# Shaping a minibinder for BolA

How does a small protein grip a surface where greasy side chains sit among arginines and histidines? Covering nonpolar atoms is favorable, but every polar group stripped of water needs a new partner. That is the problem posed by our target, a truncated BolA protein from Alphaproteobacteria.

Target sequence: MGLAEEIRSRLQEAFAPTRLEVRNDSARHAGHAGDDGTGESHWHVAIEAPAFADMSRLARHRAVHDALGPDIMGRIHALGLEIG

Our starting binder, 64 residues long: QYRLTKEERDEIVNGGYSLDEQIELIAQLSGVEVDVIREAFRDPESKRRALAALREEADRRAAQ

In silico complex, binder last:
């Protein structure tokens, strides 16, 4: 199971989102000076779930970070989040 | 798109988060690239300067 599927699984279990997109953005940085060659360094997540409606901006980001956990967060170099 | 508020910054820094979590949260809420925040948070002195700079920018905009 790849990192994309692990991220998707944890967010699905935590939030039961109405929209969930997990995208590996590392290819957009391939061949550039910042590319470390791993192919799994840059990620983007777009997530929408009813539970976020009553959360502050900080609380939404905290909840996503907590759901992914330190093991996944430690494997990602850069994570972009779109939370709604 | 969003600017990091003083309240958000203080909660992130003082809320018991690991340094890595603080870096990620600040980058995402401020809109600054994570590598810039990571570099600024590399040591305690640089971190204090970066937090002070973020506070000064917020204060300047509030004074407008």
């Amino acid at each position: 199971m790849g990192l994309a599927e692990e991220i998707r699984s944890r967010l699905q279990e935590a939030f039961a989102p109405t929209r969930l997109e997990v995208r590996n953005d590392s290819a957009r940085h391939a061949g550039h000076a910042g590319d470390d060659g791993t192919g799994e360094s840059h990620w983007h997540v777009a997530i929408e779930a009813p539970a976020f409606a009553d959360m502050s901006r900080l609380a939404r980001h905290r909840a996503v970070h907590d759901a992914l956990g330190p093991d996944i967060m430690g494997r990602i170099h850069a994570l972009g989040l779109e939370i709604g | 798109q969003y600017r990091l508020t003083k309240e958000e910054r203080d909660e992130i820094v003082n809320g018991g988060y690991s340094l890595d979590e603080q870096i990620e949260l600040i980058a995402q809420l401020s809109g600054v690239e994570v590598d810039v925040i990571r570099e600024a948070f590399r040591d305690p002195e640089s971190k204090r300067r970066a937090l002070a700079a973020l506070r000064e920018e917020a204060d300047r905009r509030a004074a407008q």

Every structure here is predicted, and every verdict on binding is computed from those structures, not measured. Mutations are always in the binder, and each design is compared with its parent, the best design so far.

## 1. Positions 28 and 29

With phenylalanine in place of Gln28 and isoleucine in place of Leu29, predicted binding worsens. Both sit in helix 2. Neither this design nor its parent docks reliably, so contacts cannot tell us why.

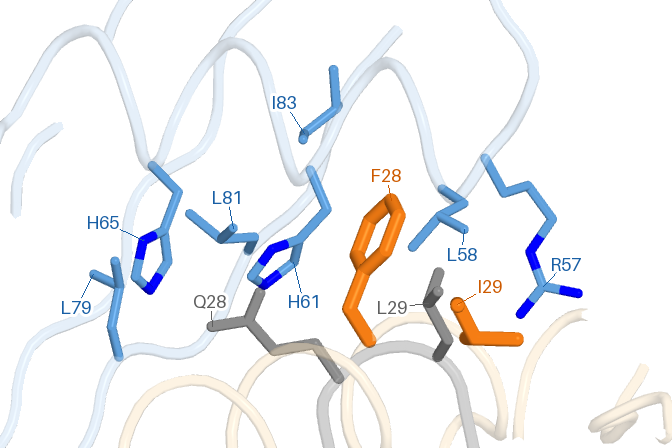
Phe28 and Ile29 (orange) replace the old side chains (gray), with target residues including Leu58, His61 and His65 in blue. The close-ups each come from a single predicted structure, whose polar contacts are dashed; the description keeps to bonds found in a majority of the models.

## 2. Positions 8 and 25

What methionine in place of Glu8 and serine in place of Leu25 produce is weaker predicted binding. Helix 1 loses a charge and helix 2 a greasy side chain, while the binder's placement stays uncertain.

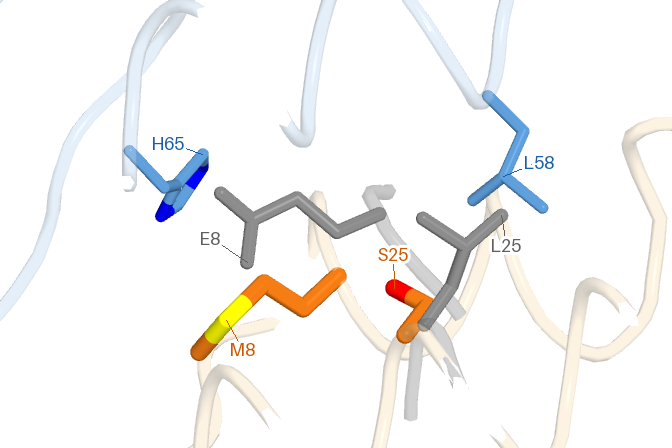
Met8 and Ser25 with target Leu58 and His65, parent superimposed.

## 3. Positions 8 and 29

Aspartate in place of Glu8, with tyrosine in place of Leu29, is computed to be affinity-reducing. One shortens an acid and the other adds a ring, but we have no trustworthy complex to interpret.

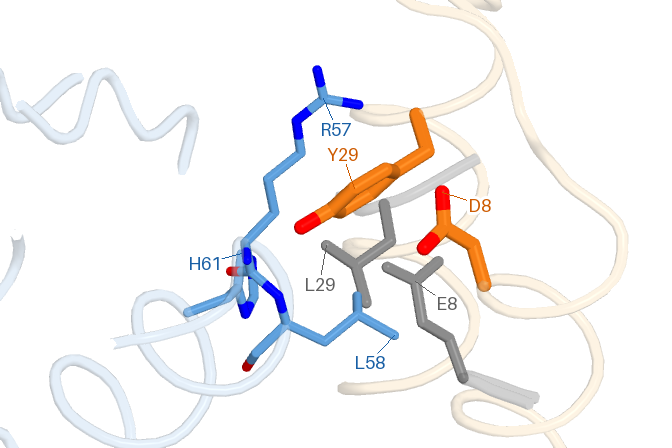
Asp8 and Tyr29 with target Arg57, Leu58 and His61.

## 4. Position 12

Binding with alanine in place of Ile12 is predicted to worsen. This lone mutation suggests that bulk matters here in helix 1, though we cannot say whether for folding or for contact.

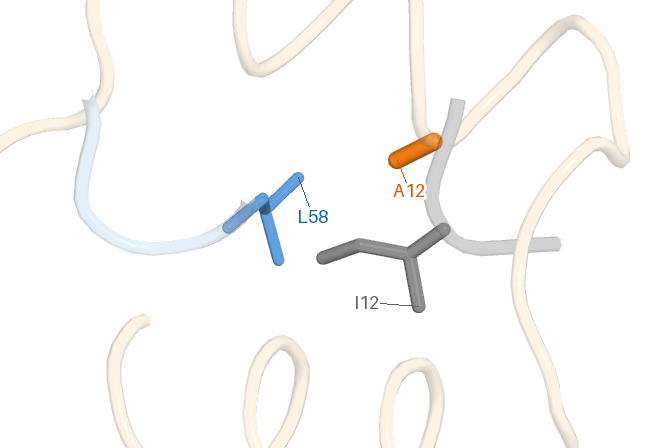
Ala12 with target Leu58, parent superimposed.

## 5. Position 8

What leucine in place of Glu8 gives us is weaker modelled binding. The acid may be useful, although no dependable structure shows it a partner.

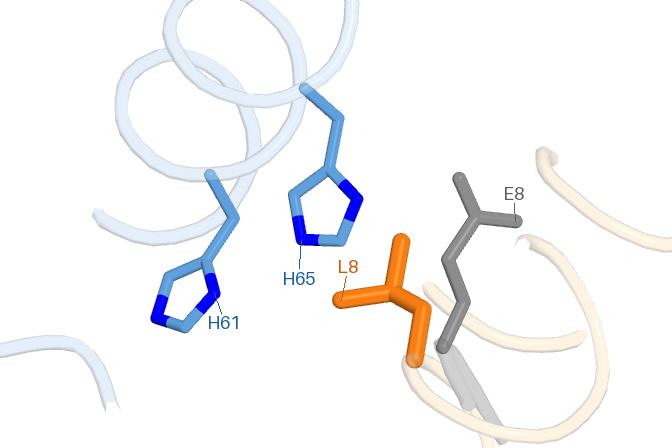
Leu8 with target His61 and His65, parent superimposed.

## 6. Positions 2 and 8

For histidine in place of Tyr2 and glycine in place of Glu8, the prediction is reduced affinity. Glycine may loosen helix 1, but the loop mutation could matter too, and docking remains unresolved.

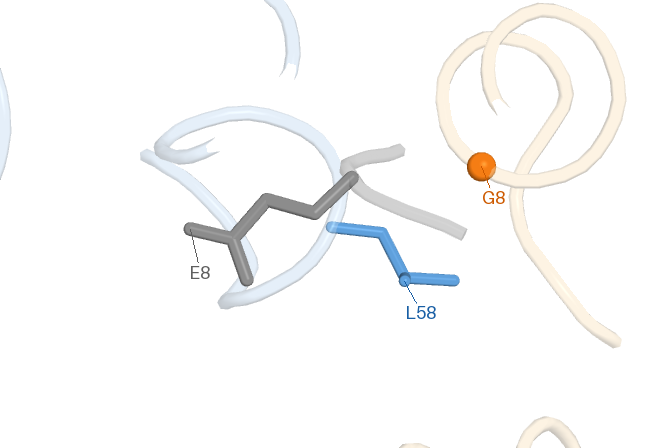
Gly8 with target Leu58, parent superimposed.

## 7. Positions 28 and 29

With methionine in place of Gln28 and alanine in place of Leu29, computed binding worsens. Helix 2 gives up an amide and some bulk, with no reliable contacts to show which counts.

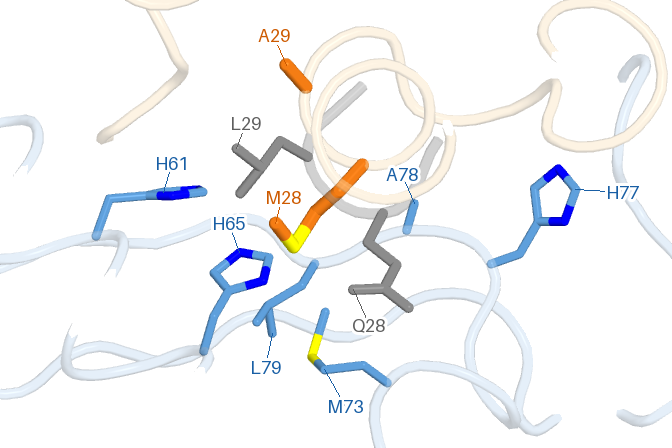
Met28 and Ala29 with target His61, His65 and Leu79, parent superimposed.

## 8. Positions 25 and 28

Serine in place of Leu25 and threonine in place of Gln28 produce weaker predicted binding. Both generally suit a helix less well, though the uncertain complex offers no explanation. The starting design is still our parent.

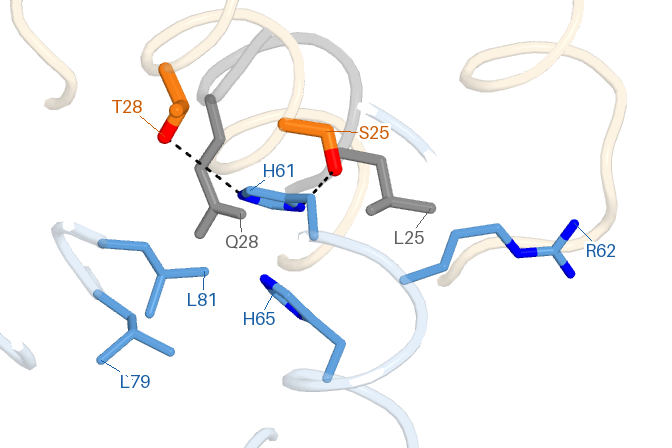
Ser25 and Thr28 with target His61, Arg62 and His65.

## 9. Position 24

Phenylalanine in place of Glu24 is computed to be strongly affinity-enhancing. The binder now takes up a well-defined position, with the new ring on helix 2 resting against target Met73, Ile76, His77, Ala78 and Leu79.

Think about what that largely nonpolar patch asks of a side chain. Glutamate would have to shed water for little return, whereas phenylalanine benefits from burial. The ring probably acts as an anchor, and as the only mutation it earns the credit. This design becomes the parent.

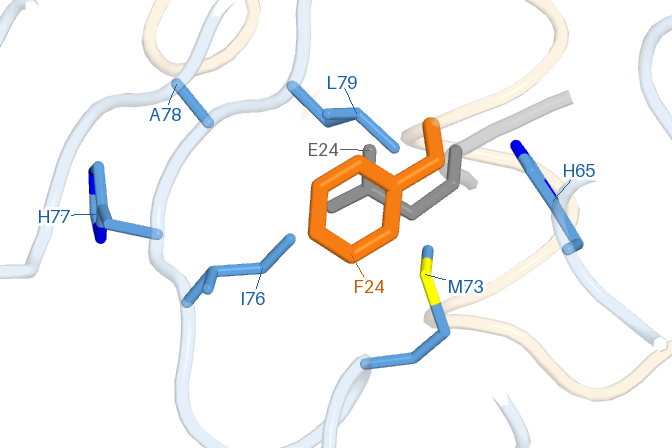
Phe24 with target Met73, Ile76, His77, Ala78 and Leu79.

## 10. Positions 9 and 17

With leucine in place of Arg9 and glutamine in place of Tyr17, predicted binding improves. Position 9, in helix 1, has no lasting contact with the target before or after. In the loop, tyrosine lies against target Arg62, which glutamine only grazes.

Elsewhere, the backbone of binder Glu11 gains a hydrogen bond to that arginine, and binder Phe24 reaches target His65. A small resettling may explain the gain, but we cannot credit either mutation alone. Both carry forward.

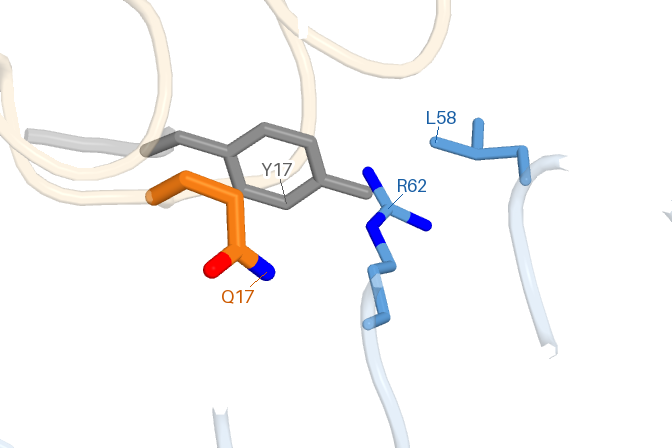
Gln17 with target Leu58 and Arg62.

## 11. Position 4

What glutamate in place of Leu4 produces is weaker predicted binding. The loop leucine just brushes target Arg57, so you might expect an acid to find a partner there. Instead, glutamate makes no stable contact, and binder Arg3 loses its backbone hydrogen bond to that arginine. Perhaps leucine helps position the loop. We keep the parent.

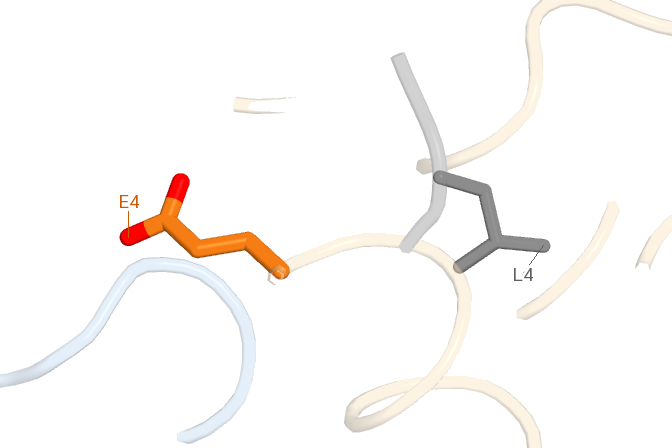
Glu4 with the parent superimposed and no target residue near enough to draw.

## 12. Positions 17 and 38

For arginine in place of Gln17 and tyrosine in place of Arg38, the prediction is sharply reduced affinity. The new loop arginine presses against target Arg62, putting two positive charges together. In helix 3, the parent's Arg38 lies against target His77 and hydrogen-bonds to its backbone and side chain; tyrosine keeps none of this.

Binder Phe24 also loses target His77 and Ala78, and binder Glu11 loses its backbone bond to target Arg62. Repulsion and lost bonds plausibly both contribute.

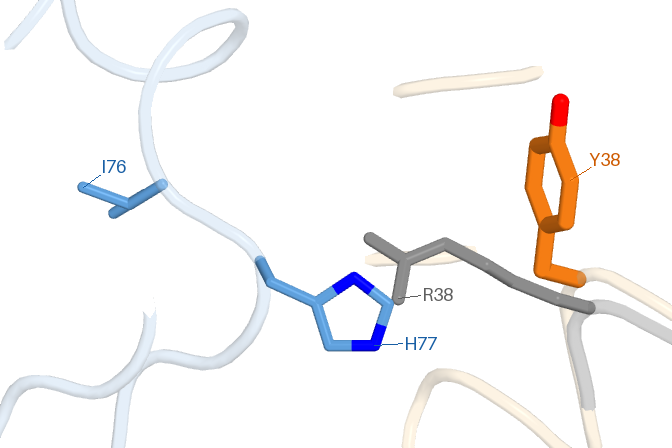
Tyr38 with target Ile76 and His77.

## 13. Positions 8 and 29

With aspartate in place of Glu8 and glutamine in place of Leu29, modelled binding worsens greatly. In the parent, Glu8 forms a salt bridge with target Arg57. Binder Leu29 bonds to that arginine through its backbone and nestles against target Arg57, Leu58 and His61.

A shorter acid may not reach, and an amide is a poor substitute for hydrocarbon. These are inferences, since this design no longer docks convincingly.

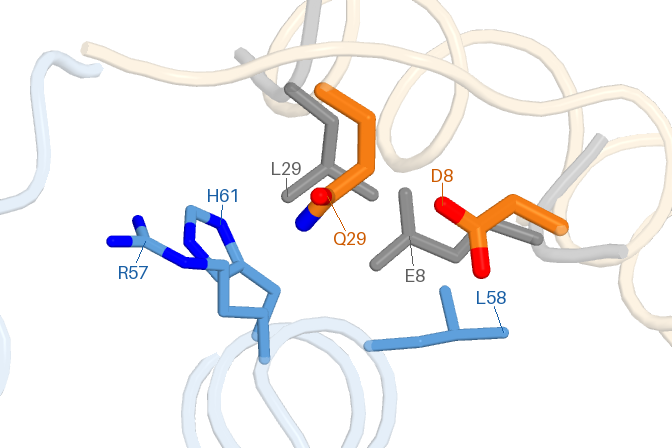
Asp8 and Gln29 with target Arg57, Leu58 and His61.

## 14. Positions 25 and 38

Arginine in place of Leu25 and asparagine in place of Arg38 produce far weaker predicted binding. The parent's Leu25 sits among target Leu58, His61, Arg62 and His65, probably an awkward place for a long, positive side chain. Asparagine may also be too short to keep the bonds to target His77. No reliable complex remains to check either idea.

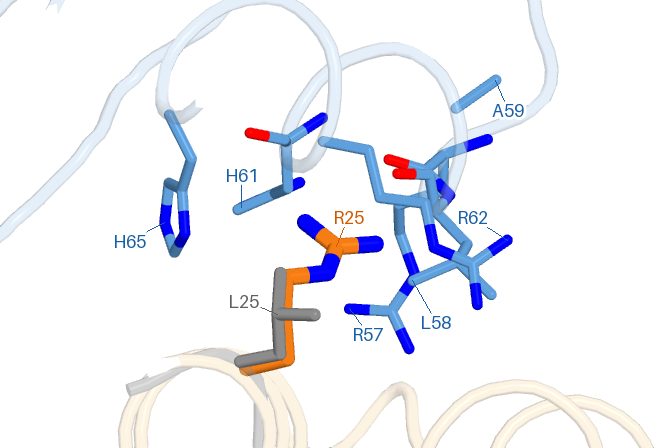
Arg25, overlaid on the parent's position, with target Leu58, His61, Arg62 and His65.

## 15. Positions 24 and 28

Arginine in place of Phe24, with methionine in place of Gln28, is computed to be affinity-reducing. Arginine still touches target His65 and Met73, and it hydrogen-bonds to the target backbone at Met73, Ile76 and His77, but the ring's broader packing is gone.

Methionine makes the opposite trade. It lies against target His61, His65 and Leu81, but lacks glutamine's hydrogen bonds to target His65 and the Leu79 backbone. Together, the new contacts apparently fail to repay the old, and the parent stays.

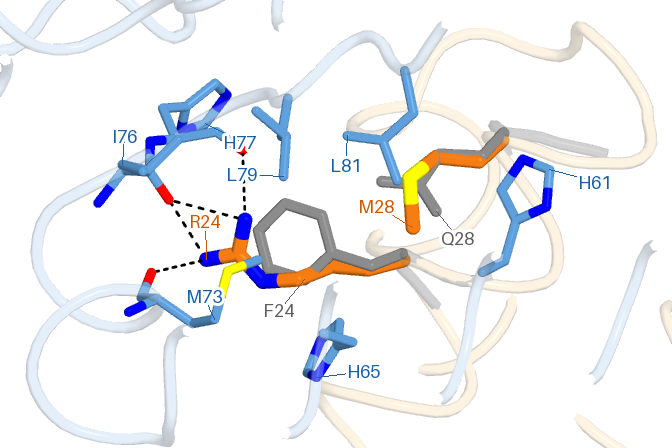
Arg24 and Met28 with target His61, His65, Met73, Ile76 and Leu79.

## 16. Positions 3 and 12

With glutamate in place of Arg3 and lysine in place of Ile12, predicted binding worsens severely, and the binder's placement becomes uncertain. The parent's Ile12 meets target Leu58, a nonpolar pairing that a charge would probably spoil. Binder Arg3 bonds to target Arg57 through its backbone, which glutamate could in principle preserve, but we cannot separate the two effects.

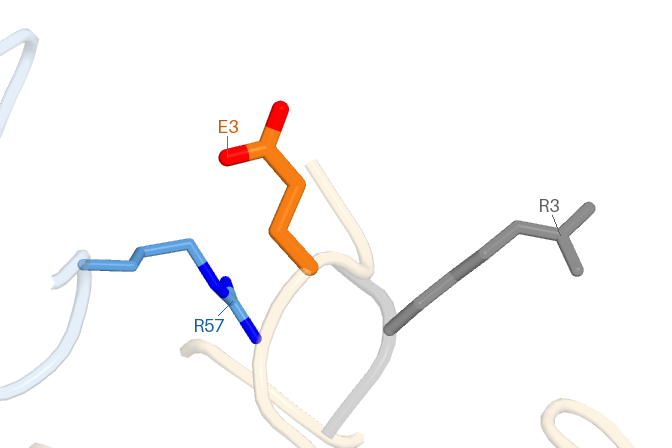
Glu3, overlaid on the parent's position, with target Arg57.

## 17. Positions 3 and 17

What glycine in place of Arg3 and methionine in place of Gln17 produce is tighter predicted binding. Glycine keeps the backbone bond to target Arg57 while removing a positive charge from its neighborhood. Methionine settles against target Arg62, which glutamine hardly reaches, and its flexible, uncharged chain may suit the arginine's hydrocarbon stem.

Either loop mutation could be responsible. The gain comes despite two lost backbone bonds, from binder Glu11 to target Arg62 and from binder Leu29 to target Arg57. We carry both mutations forward.

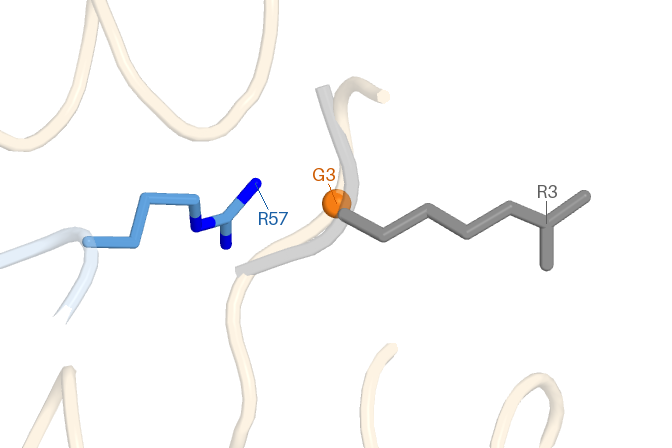
Gly3 with target Arg57.

## 18. Positions 17 and 24

For tyrosine in place of Met17 and glutamate in place of Phe24, the prediction is greatly reduced affinity. Tyrosine stays against target Arg62 and adds a hydrogen bond to it. Binder Glu21 gains a bond to target His65, and binder Leu29 gains contact with target Leu58.

Yet the new glutamate only skims target His65, Met73 and His77. Given design 9, losing the ring is the likely cause.

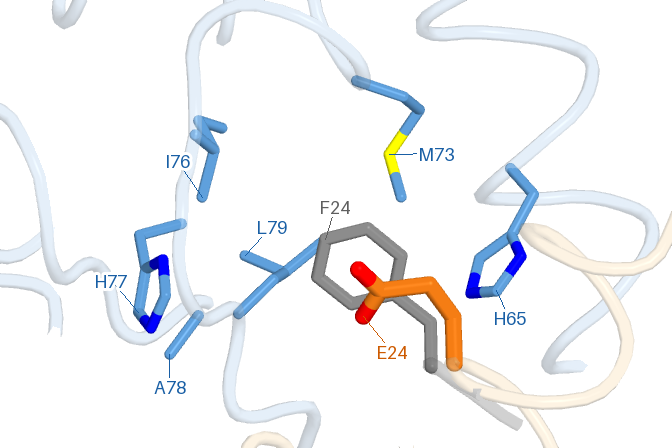
Glu24 with target His65, Met73, Ile76, His77 and Leu79.

## What this target wants

Design 17 is the best overall, predicted to bind far better than the start. It has glycine in place of Arg3, leucine in place of Arg9, methionine in place of Tyr17 and phenylalanine in place of Glu24.

Its sequence: QYGLTKEELDEIVNGGMSLDEQIFLIAQLSGVEVDVIREAFRDPESKRRALAALREEADRRAAQ

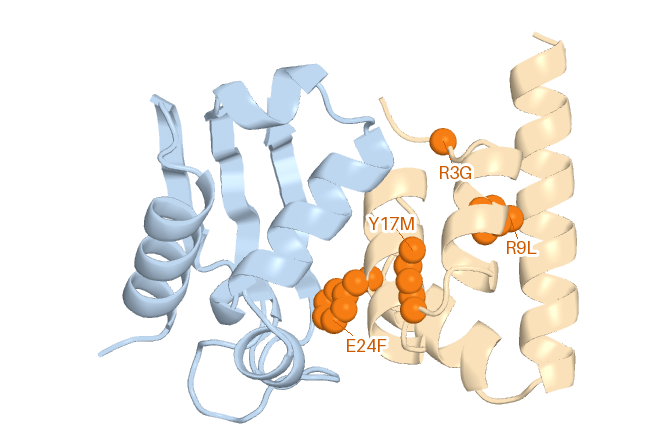
The final complex, with target pale blue, binder pale orange and side chains that differ from the start as orange spheres.

Above all, the predictions favor an aromatic ring at binder position 24, covering target Met73 and Ile76 through Leu79. Beside it, they favor nonpolar side chains like the binder's Ile12, Leu25 and Leu29 around target Leu58 and His61.

The preferred polar residues have specific partners: binder Glu8 with target Arg57, binder Gln28 with target His65 and the Leu79 backbone, and binder Arg38 with target His77. Position 17 appears to suit an uncharged side chain, while position 3 makes its contact through backbone alone. Most of these preferences rest on paired mutations, so they are less certain than the ring.

The predictions disfavor charges at the nonpolar contacts, a positive residue facing target Arg62, and shortened polar side chains at positions 8 and 38. In these designs, extra hydrogen bonds do not make up for losing the aromatic anchor.